# Reading an antibody interface with the head-tail adaptor protein

The target was the head-tail adaptor protein from Thermoactinomyces.

Target sequence: MAWIPMKDKIKITKLEGIDGWGEPIWGESREVKGRISEQTRIVLNQNGEEVSSRYTLYVSPKEVIRYGDKIEFTDSSGLTISGEPLSIKAIKDYGGKVILRKVSLR

Starting antibody Fv: VH: QVQLQQPGAELVKPGASVKLSCKASGYTSTYRAYNWVKQRPGQGLEWIGNIAPSFGKTNYNERFKSKATLTVDTSSSTAYMQLSSLTSDDSAVYYCARLVSGDDLSGYWGQGTLVTVSA VL: EIVMTQAAPSVPVTPGESVSISCRSSKSLVDKKGNNYLYWFLQRPGQSPQLLIYRGSNRESGVPDRFSGSGSGTAFTLRISRVEAEDVGVYYCLQTFDIPATFGAGTKLELK

Structure prediction before any mutation:
Amino acid sequence: MAWIPMKDKIKITKLEGIDGWGEPIWGESREVKGRISEQTRIVLNQNGEEVSSRYTLYVSPKEVIRYGDKIEFTDSSGLTISGEPLSIKAIKDYGGKVILRKVSLR
Amino acid sequence: QVQLQQPGAELVKPGASVKLSCKASGYTSTYRAYNWVKQRPGQGLEWIGNIAPSFGKTNYNERFKSKATLTVDTSSSTAYMQLSSLTSDDSAVYYCARLVSGDDLSGYWGQGTLVTVSA
Amino acid sequence: EIVMTQAAPSVPVTPGESVSISCRSSKSLVDKKGNNYLYWFLQRPGQSPQLLIYRGSNRESGVPDRFSGSGSGTAFTLRISRVEAEDVGVYYCLQTFDIPATFGAGTKLELK
């Protein structure tokens, strides 16, 4: 098991659908514990575009996070951040077991 | 300070096609749709259709399905609507509109493109 | 296709008065979770439309609280308290419950 401190509060709101104007229909929100890293990186988004990522979130592999979900948290400077996943990756141990969910945000 | 930039006017001949652009500037989500709306002079609003860049999905009003083709170029954040087989009935202002991501919902409309179909 | 009806083509008003603009749909715009798929827009003379109210009763950022949306099912109301000169224009309702999205014909707010 990874011994990453998992004390940051992260609110996740499920994307349930899109209305006829193209506005998201939001589902249930939940608060999870995770770790927020504030290092800028370049990642590939779903469209294959290189985009800058300011935040990386690590959460339990049990947490289901999908593209289009809304992610909210407070950064180290006290600023409220709201965004959508740019990249969602699994972190695996030596034996190939998924031990963390890694989510990149702008 | 999100803006949707549309050309002001297009003058075209009957039977031709025109491709209207809608460029999003500033920070925008790739998940929100571009909506296209027609307004003839002195008339109300008609929804033509929309396109969601990240989902690649288009929705059309059946009345415009043979008239309009919607595309998006995600690398330039530009949505396009091609109008084909133009007649005088197609003379109108054409708006693009979308919501943007953020703490508050903000509705944005371009300034519209006046299409004039004249021989 | 859902028909949106704004029965009044225009509403005269004196500044400082309150007014209500009605919109009816041919089908319920409320889903089983209670989401309301009605929007209100204002088009001032010579301008693009602007969003006022989304999803029935939610004010767009920057819209004064004298604008409020209400109603459910098939009947909806935009209320404007203490009308100001800048409120002049055409008000449109829009349903987004079904494809195609459809606008009402508009209600023009005019100063007496």

All structures and changes in binding described here were computed, and none was checked by experiment. Numbering is sequential along each chain; antibody residues are marked VH or VL, and all others are the target's.

## Around target Asp19 and Trp21

The first variant was VH L99M + VL T96L. VH Leu99 had rested against Trp21 and Glu23, while VL Thr96 had hydrogen-bonded to Asp19 and, backbone to backbone, to Gly20, touching Trp21 as well. Predicted binding was much weaker, and the complex could not be modelled reliably. Leucine is larger than threonine and lacks its hydroxyl, so it may have crowded a polar site, though the methionine could also have contributed.

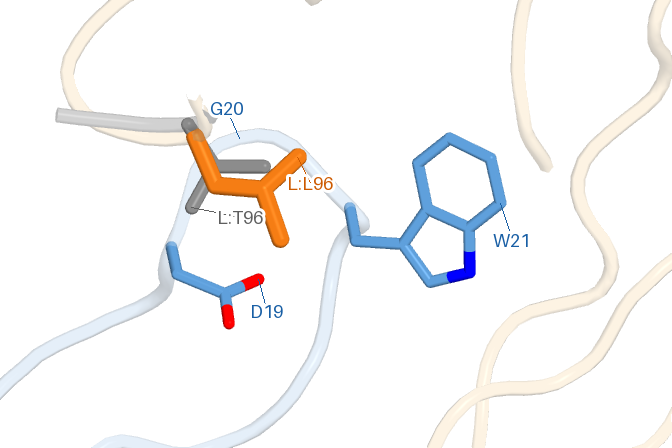
VL T96L is shown beside target Asp19, Gly20 and Trp21, with the old side chain gray, the new one orange and target residues blue. The close-ups each come from a single predicted structure, whose polar contacts are dashed; the text goes by what most predictions agree on, which may be fewer bonds.

VL Y39H + T96L paired the same threonine replacement with a change to VL Tyr39, another hydrogen-bond partner of Asp19. The result was a large predicted loss, with no dependable structure. Disturbing two partners of one carboxylate was plausibly costly. T96L was common to both variants but was never tested alone.

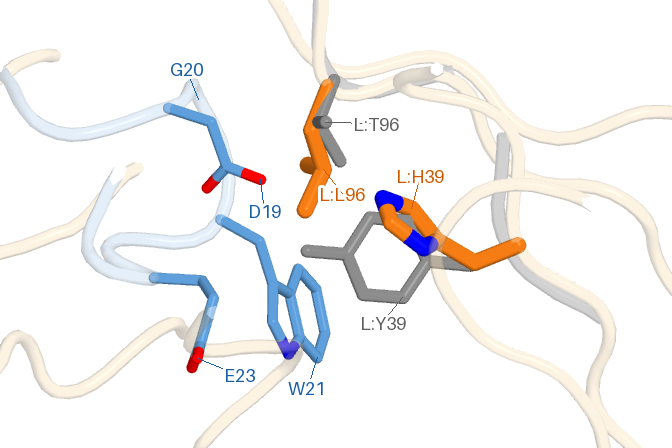
VL Y39H + T96L is overlaid on the earlier design's pose, near target Asp19, Gly20, Trp21 and Glu23.

VL Y37I replaced a CDR-L1 ring that lay against Asp19 and Ile25. Predicted binding was weaker than for the incumbent, the best design so far, which was still the starting one. The variant's pose was uncertain, but a short, branched side chain probably could not cover the same surface as a flat ring.

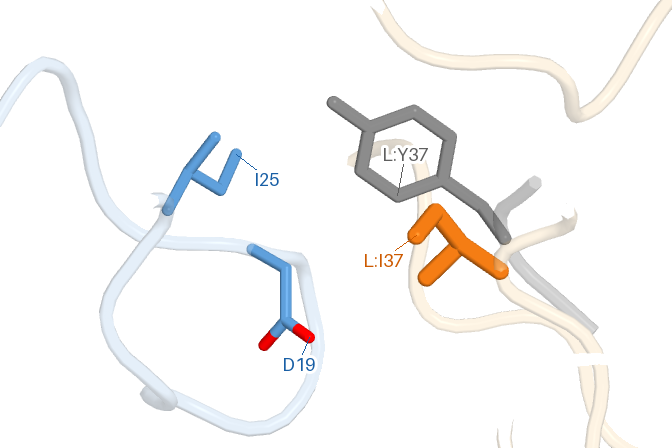
VL Y37I is shown with target Asp19 and Ile25.

VL A101P changed a CDR-L3 alanine that only grazed Gly20. This gave a predicted gain, and the variant became the incumbent. VL Pro101 sat against both Gly20 and Trp21, while VL Thr96 gave up its packing against Gly20. Proline adds nonpolar surface and restricts the backbone, so it may have both filled out the tryptophan's pocket and steadied the loop.

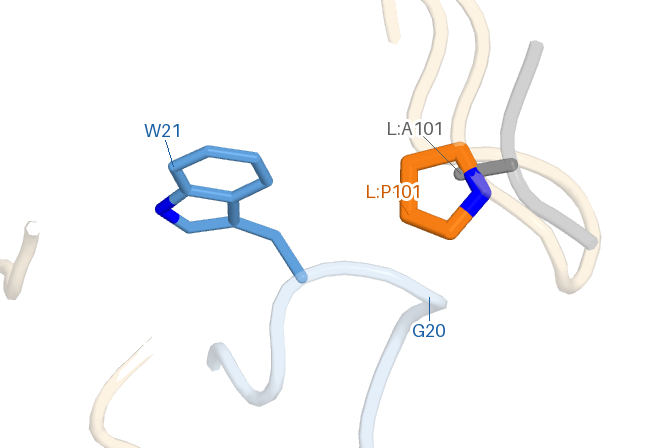
VL A101P is shown with target Gly20 and Trp21.

## VH 31 and its neighbouring loops

VH Y31F removed the hydroxyl from a CDR-H1 tyrosine that, in the incumbent, touched Gly68 and Glu84. Predicted binding was essentially unchanged, so the replacement was not kept. The phenylalanine lay against Tyr67 and Gly68, suggesting that a ring could find comparable packing here without the hydroxyl.

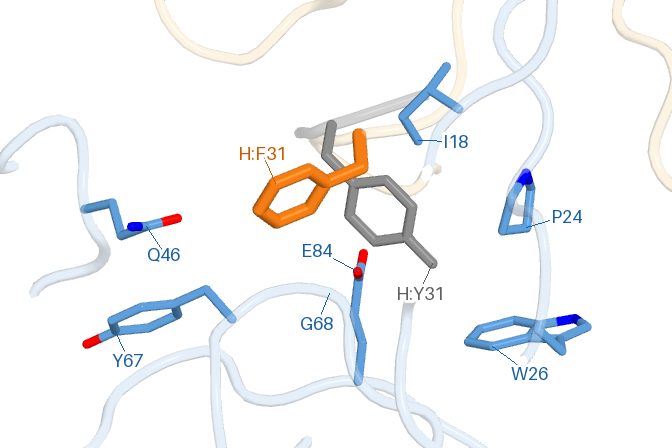
VH Y31F is shown among target residues including Tyr67, Gly68 and Glu84.

VH Y31F + G56N added a replacement at a CDR-H2 glycine with no persistent target contact. Predicted binding again stayed about level, and the incumbent remained. VH Phe31 touched Gly68, while VH Asn56 found no lasting partner, which probably left it little to contribute.

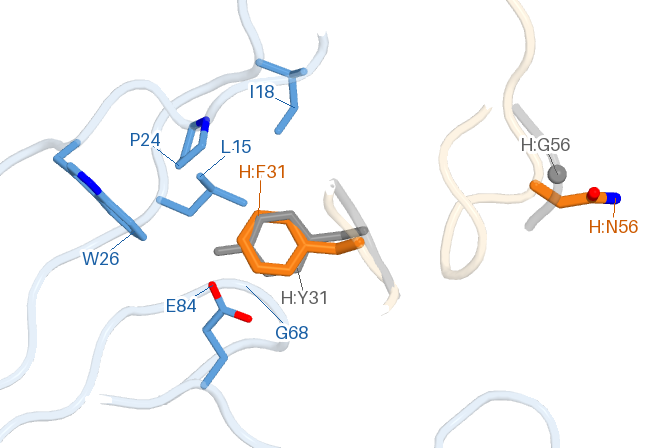
VH Y31F + G56N is shown with target residues including Ile18, Gly68 and Glu84.

## The cleft between VH and VL and its rim

In VH D103L + VL Y39E + I99L, VH Asp103 had no regular partner, VL Tyr39 now only brushed Asp19 and Glu23, and VL Ile99 rested on Gly20. A large predicted loss followed, and no trustworthy pose emerged. A glutamate beside two target carboxylates would be expected to repel them, making Y39E a suspect, although the three effects could not be separated.

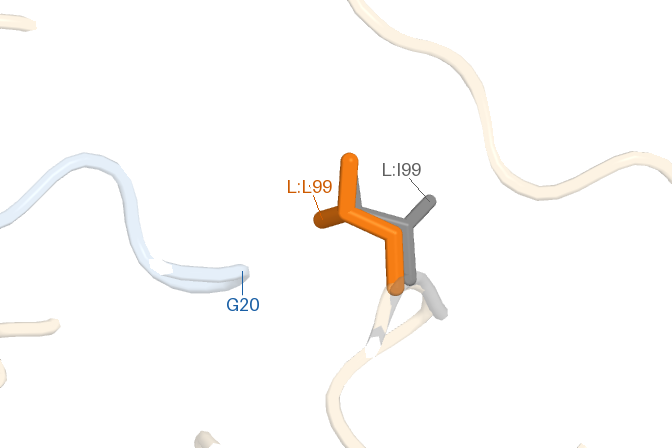
VL I99L is overlaid on the earlier design's pose beside target Gly20.

VH N35S + L99Y altered two neighbours of Trp21. VH Asn35 had touched that residue and hydrogen-bonded to its backbone, and VH Leu99 had contacted it along with Glu23. Predicted binding was weaker. The serine preserved both interactions, but VH Tyr99 touched only Glu23, and VH Tyr31 left Gly68. The smaller serine, the bulkier tyrosine or both may have loosened the fit around Trp21.

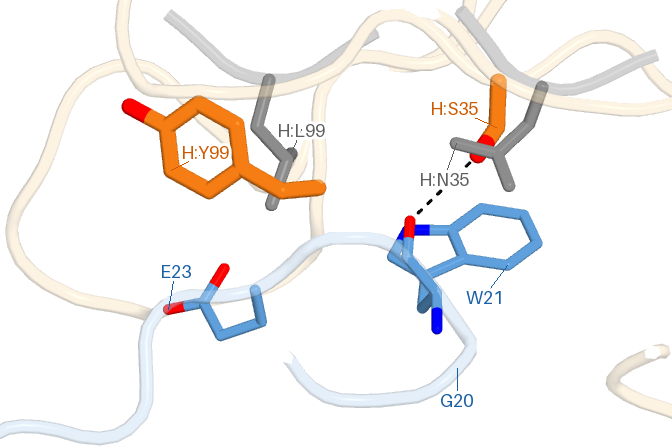
VH N35S + L99Y is shown with target Gly20, Trp21 and Glu23.

VH S54Y enlarged a CDR-H2 serine that was in marginal contact with Gln46 and Asn47. There was no appreciable predicted change, and the variant was set aside. The tyrosine lay against both residues and hydrogen-bonded to Gln46. New contacts need not bring a net benefit, perhaps because polar surface residues already interact well with water.

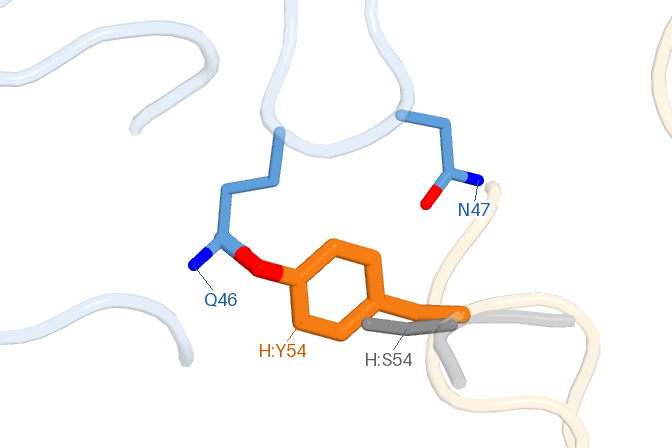
VH S54Y is shown with target Gln46 and Asn47.

VH N35V put a nonpolar side chain in place of the asparagine bonded to the Trp21 backbone. Predicted binding fell sharply, and the pose could not be placed with confidence. Valine's side chain cannot form hydrogen bonds, so it probably left a buried backbone group without a partner.

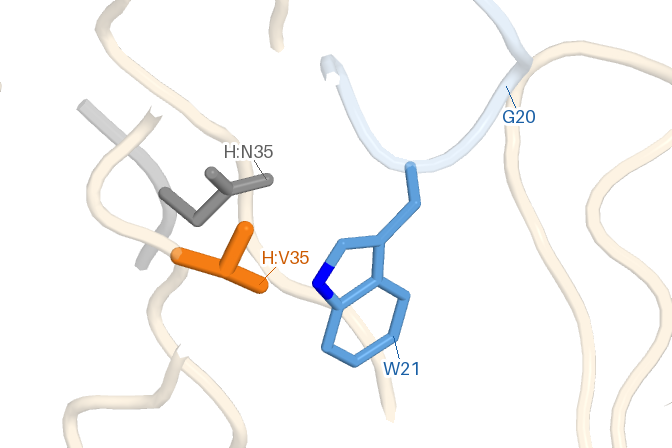
VH N35V is shown with target Gly20 and Trp21.

VH T30K + L105F + VL Y37V changed a threonine that skimmed Glu84, a leucine without lasting target contact, and the tyrosine over Asp19 and Ile25. The predicted loss was large, with no reliable structure to inspect. Losing the VL Tyr37 ring fitted the earlier Y37I result, but either VH replacement could have added to the cost.

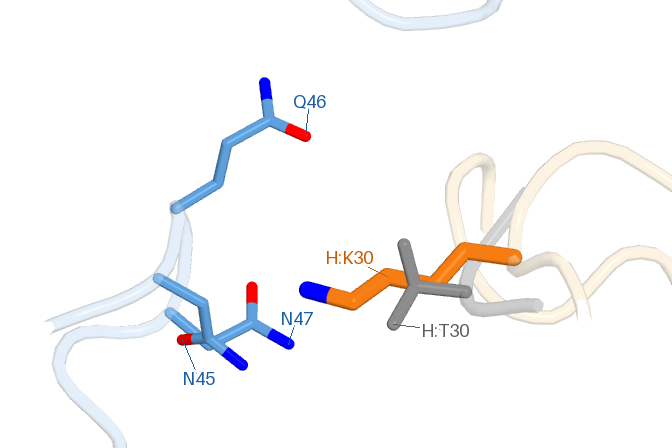
VH T30K is shown with target Asn45, Gln46 and Asn47.

## CDR-H2 and CDR-H3

VH A52V + S54Y + K57I changed three CDR-H2 positions, of which only VH Ser54 reached the target, lightly, at Gln46 and Asn47. Predicted binding was stronger, and this variant became the incumbent. VH Tyr54 now lay against Tyr67, Gly68 and Glu84, hydrogen-bonded to the backbones of Gly68 and Pro85, and used its own backbone to bond to Gln46. VH Phe55 gained contacts with Leu15, Ile18 and Gly68, while VH Tyr27 lost Arg106.

VH Val52 and VH Ile57 only grazed Gly22 and Ile18, respectively. Since S54Y alone had been neutral, these neighbours may have helped seat the loop so that its rings fitted better. The gain belonged to the combination.

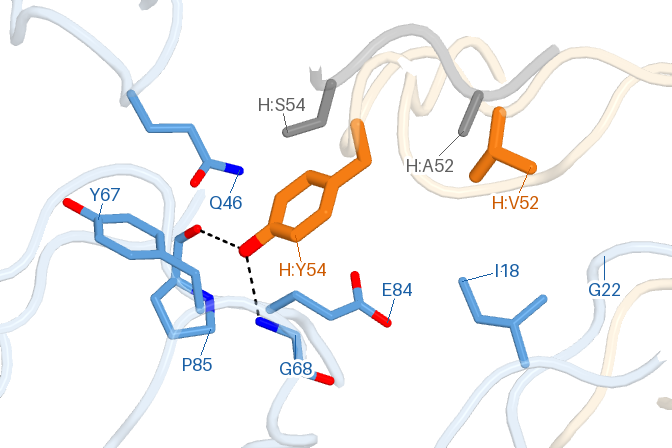
VH A52V + S54Y is shown with target residues including Gly22, Gln46, Tyr67, Gly68, Glu84 and Pro85.

VH D103Y replaced a CDR-H3 aspartate that sat near the like-charged Glu72. The outcome was a predicted loss. The new tyrosine leaned on Lys70, and VH Tyr31 picked up Tyr67 and the Pro85 backbone, but VH Tyr54 lost its bond to Gln46 and its hold on Gly68. Any relief of repulsion was apparently outweighed by this shift at CDR-H2.

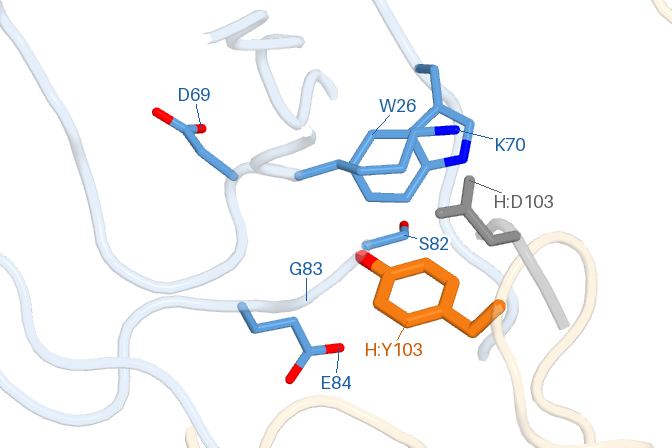
VH D103Y is shown near target Asp69, Lys70 and Glu84, with the old binder overlaid on the new pose.

VH G56N + VL E60Y changed two residues that had no sustained contact with the target. The pair produced a predicted gain and was carried forward as the incumbent. VH Asn56 just reached Asn47, and VL Tyr60 stayed clear of the target, so contacts did not explain the result. G56N had made no evident difference alongside Y31F, but that was before CDR-H2 changed, so neither replacement could be given the credit.

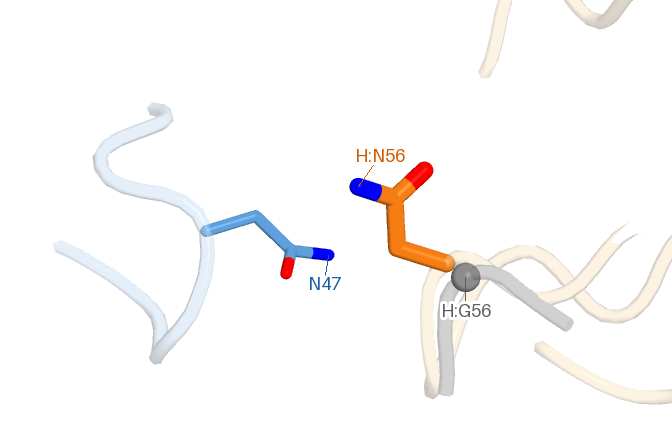
VH G56N is shown with target Asn47.

In VH P53L + S101R, the proline's backbone had hydrogen-bonded to Asn47, whereas the serine had no stable partner. Predicted binding was far weaker. Neither new residue engaged the target, and although VH Val52 gained Ile18, VH Tyr54 lost its hydrogen bonds to Gln46 and Gly68. The proline may have held CDR-H2 in shape, though an effect of the arginine could not be excluded.

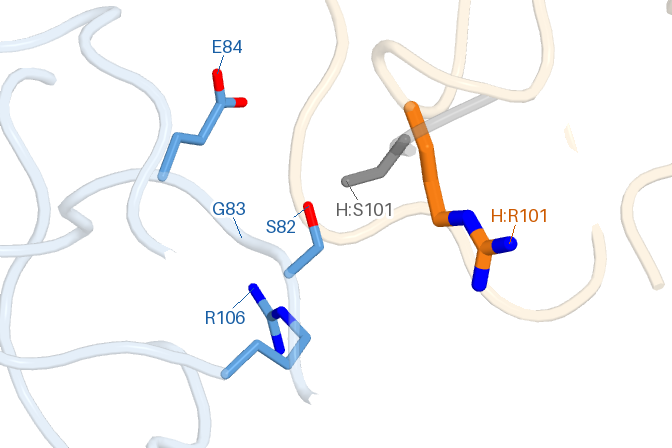
VH S101R is shown with target Ser82, Gly83, Glu84 and Arg106.

## VH 35 and the Trp21 backbone

VH N35V was tried on the newer incumbent, where the asparagine still touched Trp21 and bonded to its backbone. Predicted binding was weaker, though less drastically than before. The valine kept the packing but lost the hydrogen bond, and VH Leu99 lost Glu23. This supported the inference that nonpolar contact alone was insufficient here.

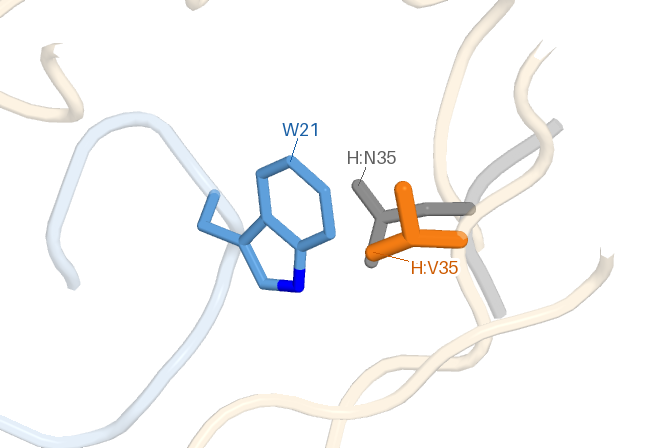
VH N35V is shown against target Trp21.

VH N35S + S101E + S106G changed that asparagine together with two CDR-H3 serines lacking consistent target contacts. A large predicted loss resulted. VH Ser35 still touched and hydrogen-bonded to Trp21, and the other new residues stayed unengaged. However, VH Asn50 lost the Gly20 backbone, VH Pro53 lost Asn47, and VH Trp109 lost Trp21. A shorter side chain in the pocket, added negative charge or a more flexible loop might each have unsettled the site.

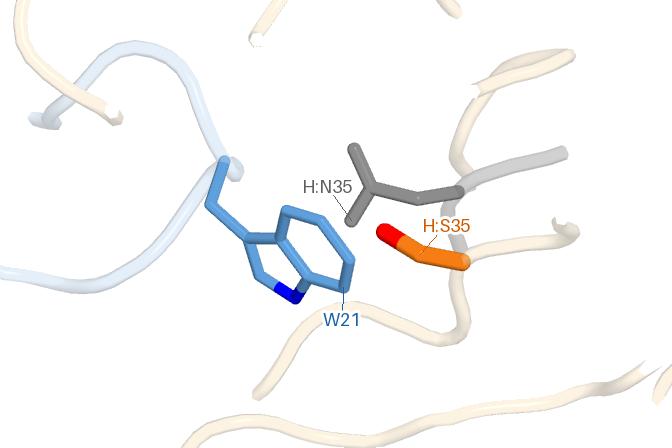
VH N35S is shown against target Trp21.

## The whole interface

The best design carried VH A52V + S54Y + G56N + K57I and VL E60Y + A101P. Its predicted binding was much stronger than that of the starting antibody, and its interface was modelled with moderate confidence.

Final sequence: VH: QVQLQQPGAELVKPGASVKLSCKASGYTSTYRAYNWVKQRPGQGLEWIGNIVPYFNITNYNERFKSKATLTVDTSSSTAYMQLSSLTSDDSAVYYCARLVSGDDLSGYWGQGTLVTVSA VL: EIVMTQAAPSVPVTPGESVSISCRSSKSLVDKKGNNYLYWFLQRPGQSPQLLIYRGSNRYSGVPDRFSGSGSGTAFTLRISRVEAEDVGVYYCLQTFDIPPTFGAGTKLELK

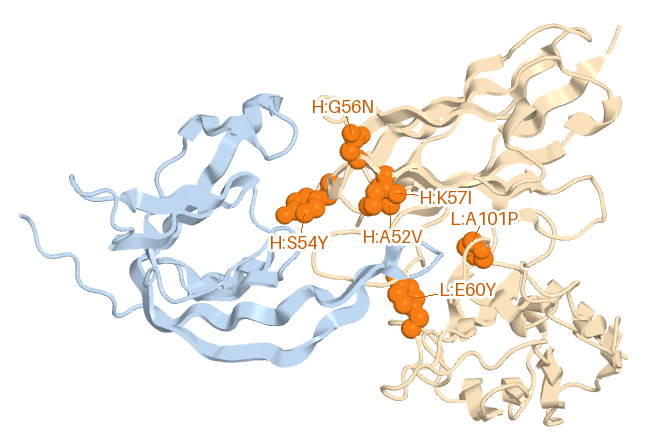
The final complex is shown with the target pale blue, the binder pale orange and side chains that differ from the start as orange spheres.

The predictions favored enclosing Trp21 with nonpolar side chains from both domains: VH Trp47 and Trp109, and VL Leu94, Pro101 and Phe103. The surrounding loop called for polar partners, with VH Asn35 and VH Asn50 bonding to its backbone, and VL Thr96 and VL Arg55 meeting Asp19. An aromatic ring at VL 37 covered Asp19 and Ile25, and VL Lys33 paired with Glu16.

At CDR-H2, the predictions favored keeping VH Pro53 and introducing VH Tyr54 together with VH Val52 and Ile57. This arrangement set the tyrosine against Tyr67, Gly68 and Glu84, and VH Phe55 against Leu15 and Ile18.

They disfavored valine at VH 35, a small branched residue at VL 37, and tyrosine at VH 103. With less certainty, because these came only in combinations, they also argued against leucine at VL 96, an acid at VL 39, and replacing VH Pro53 or VH Leu99.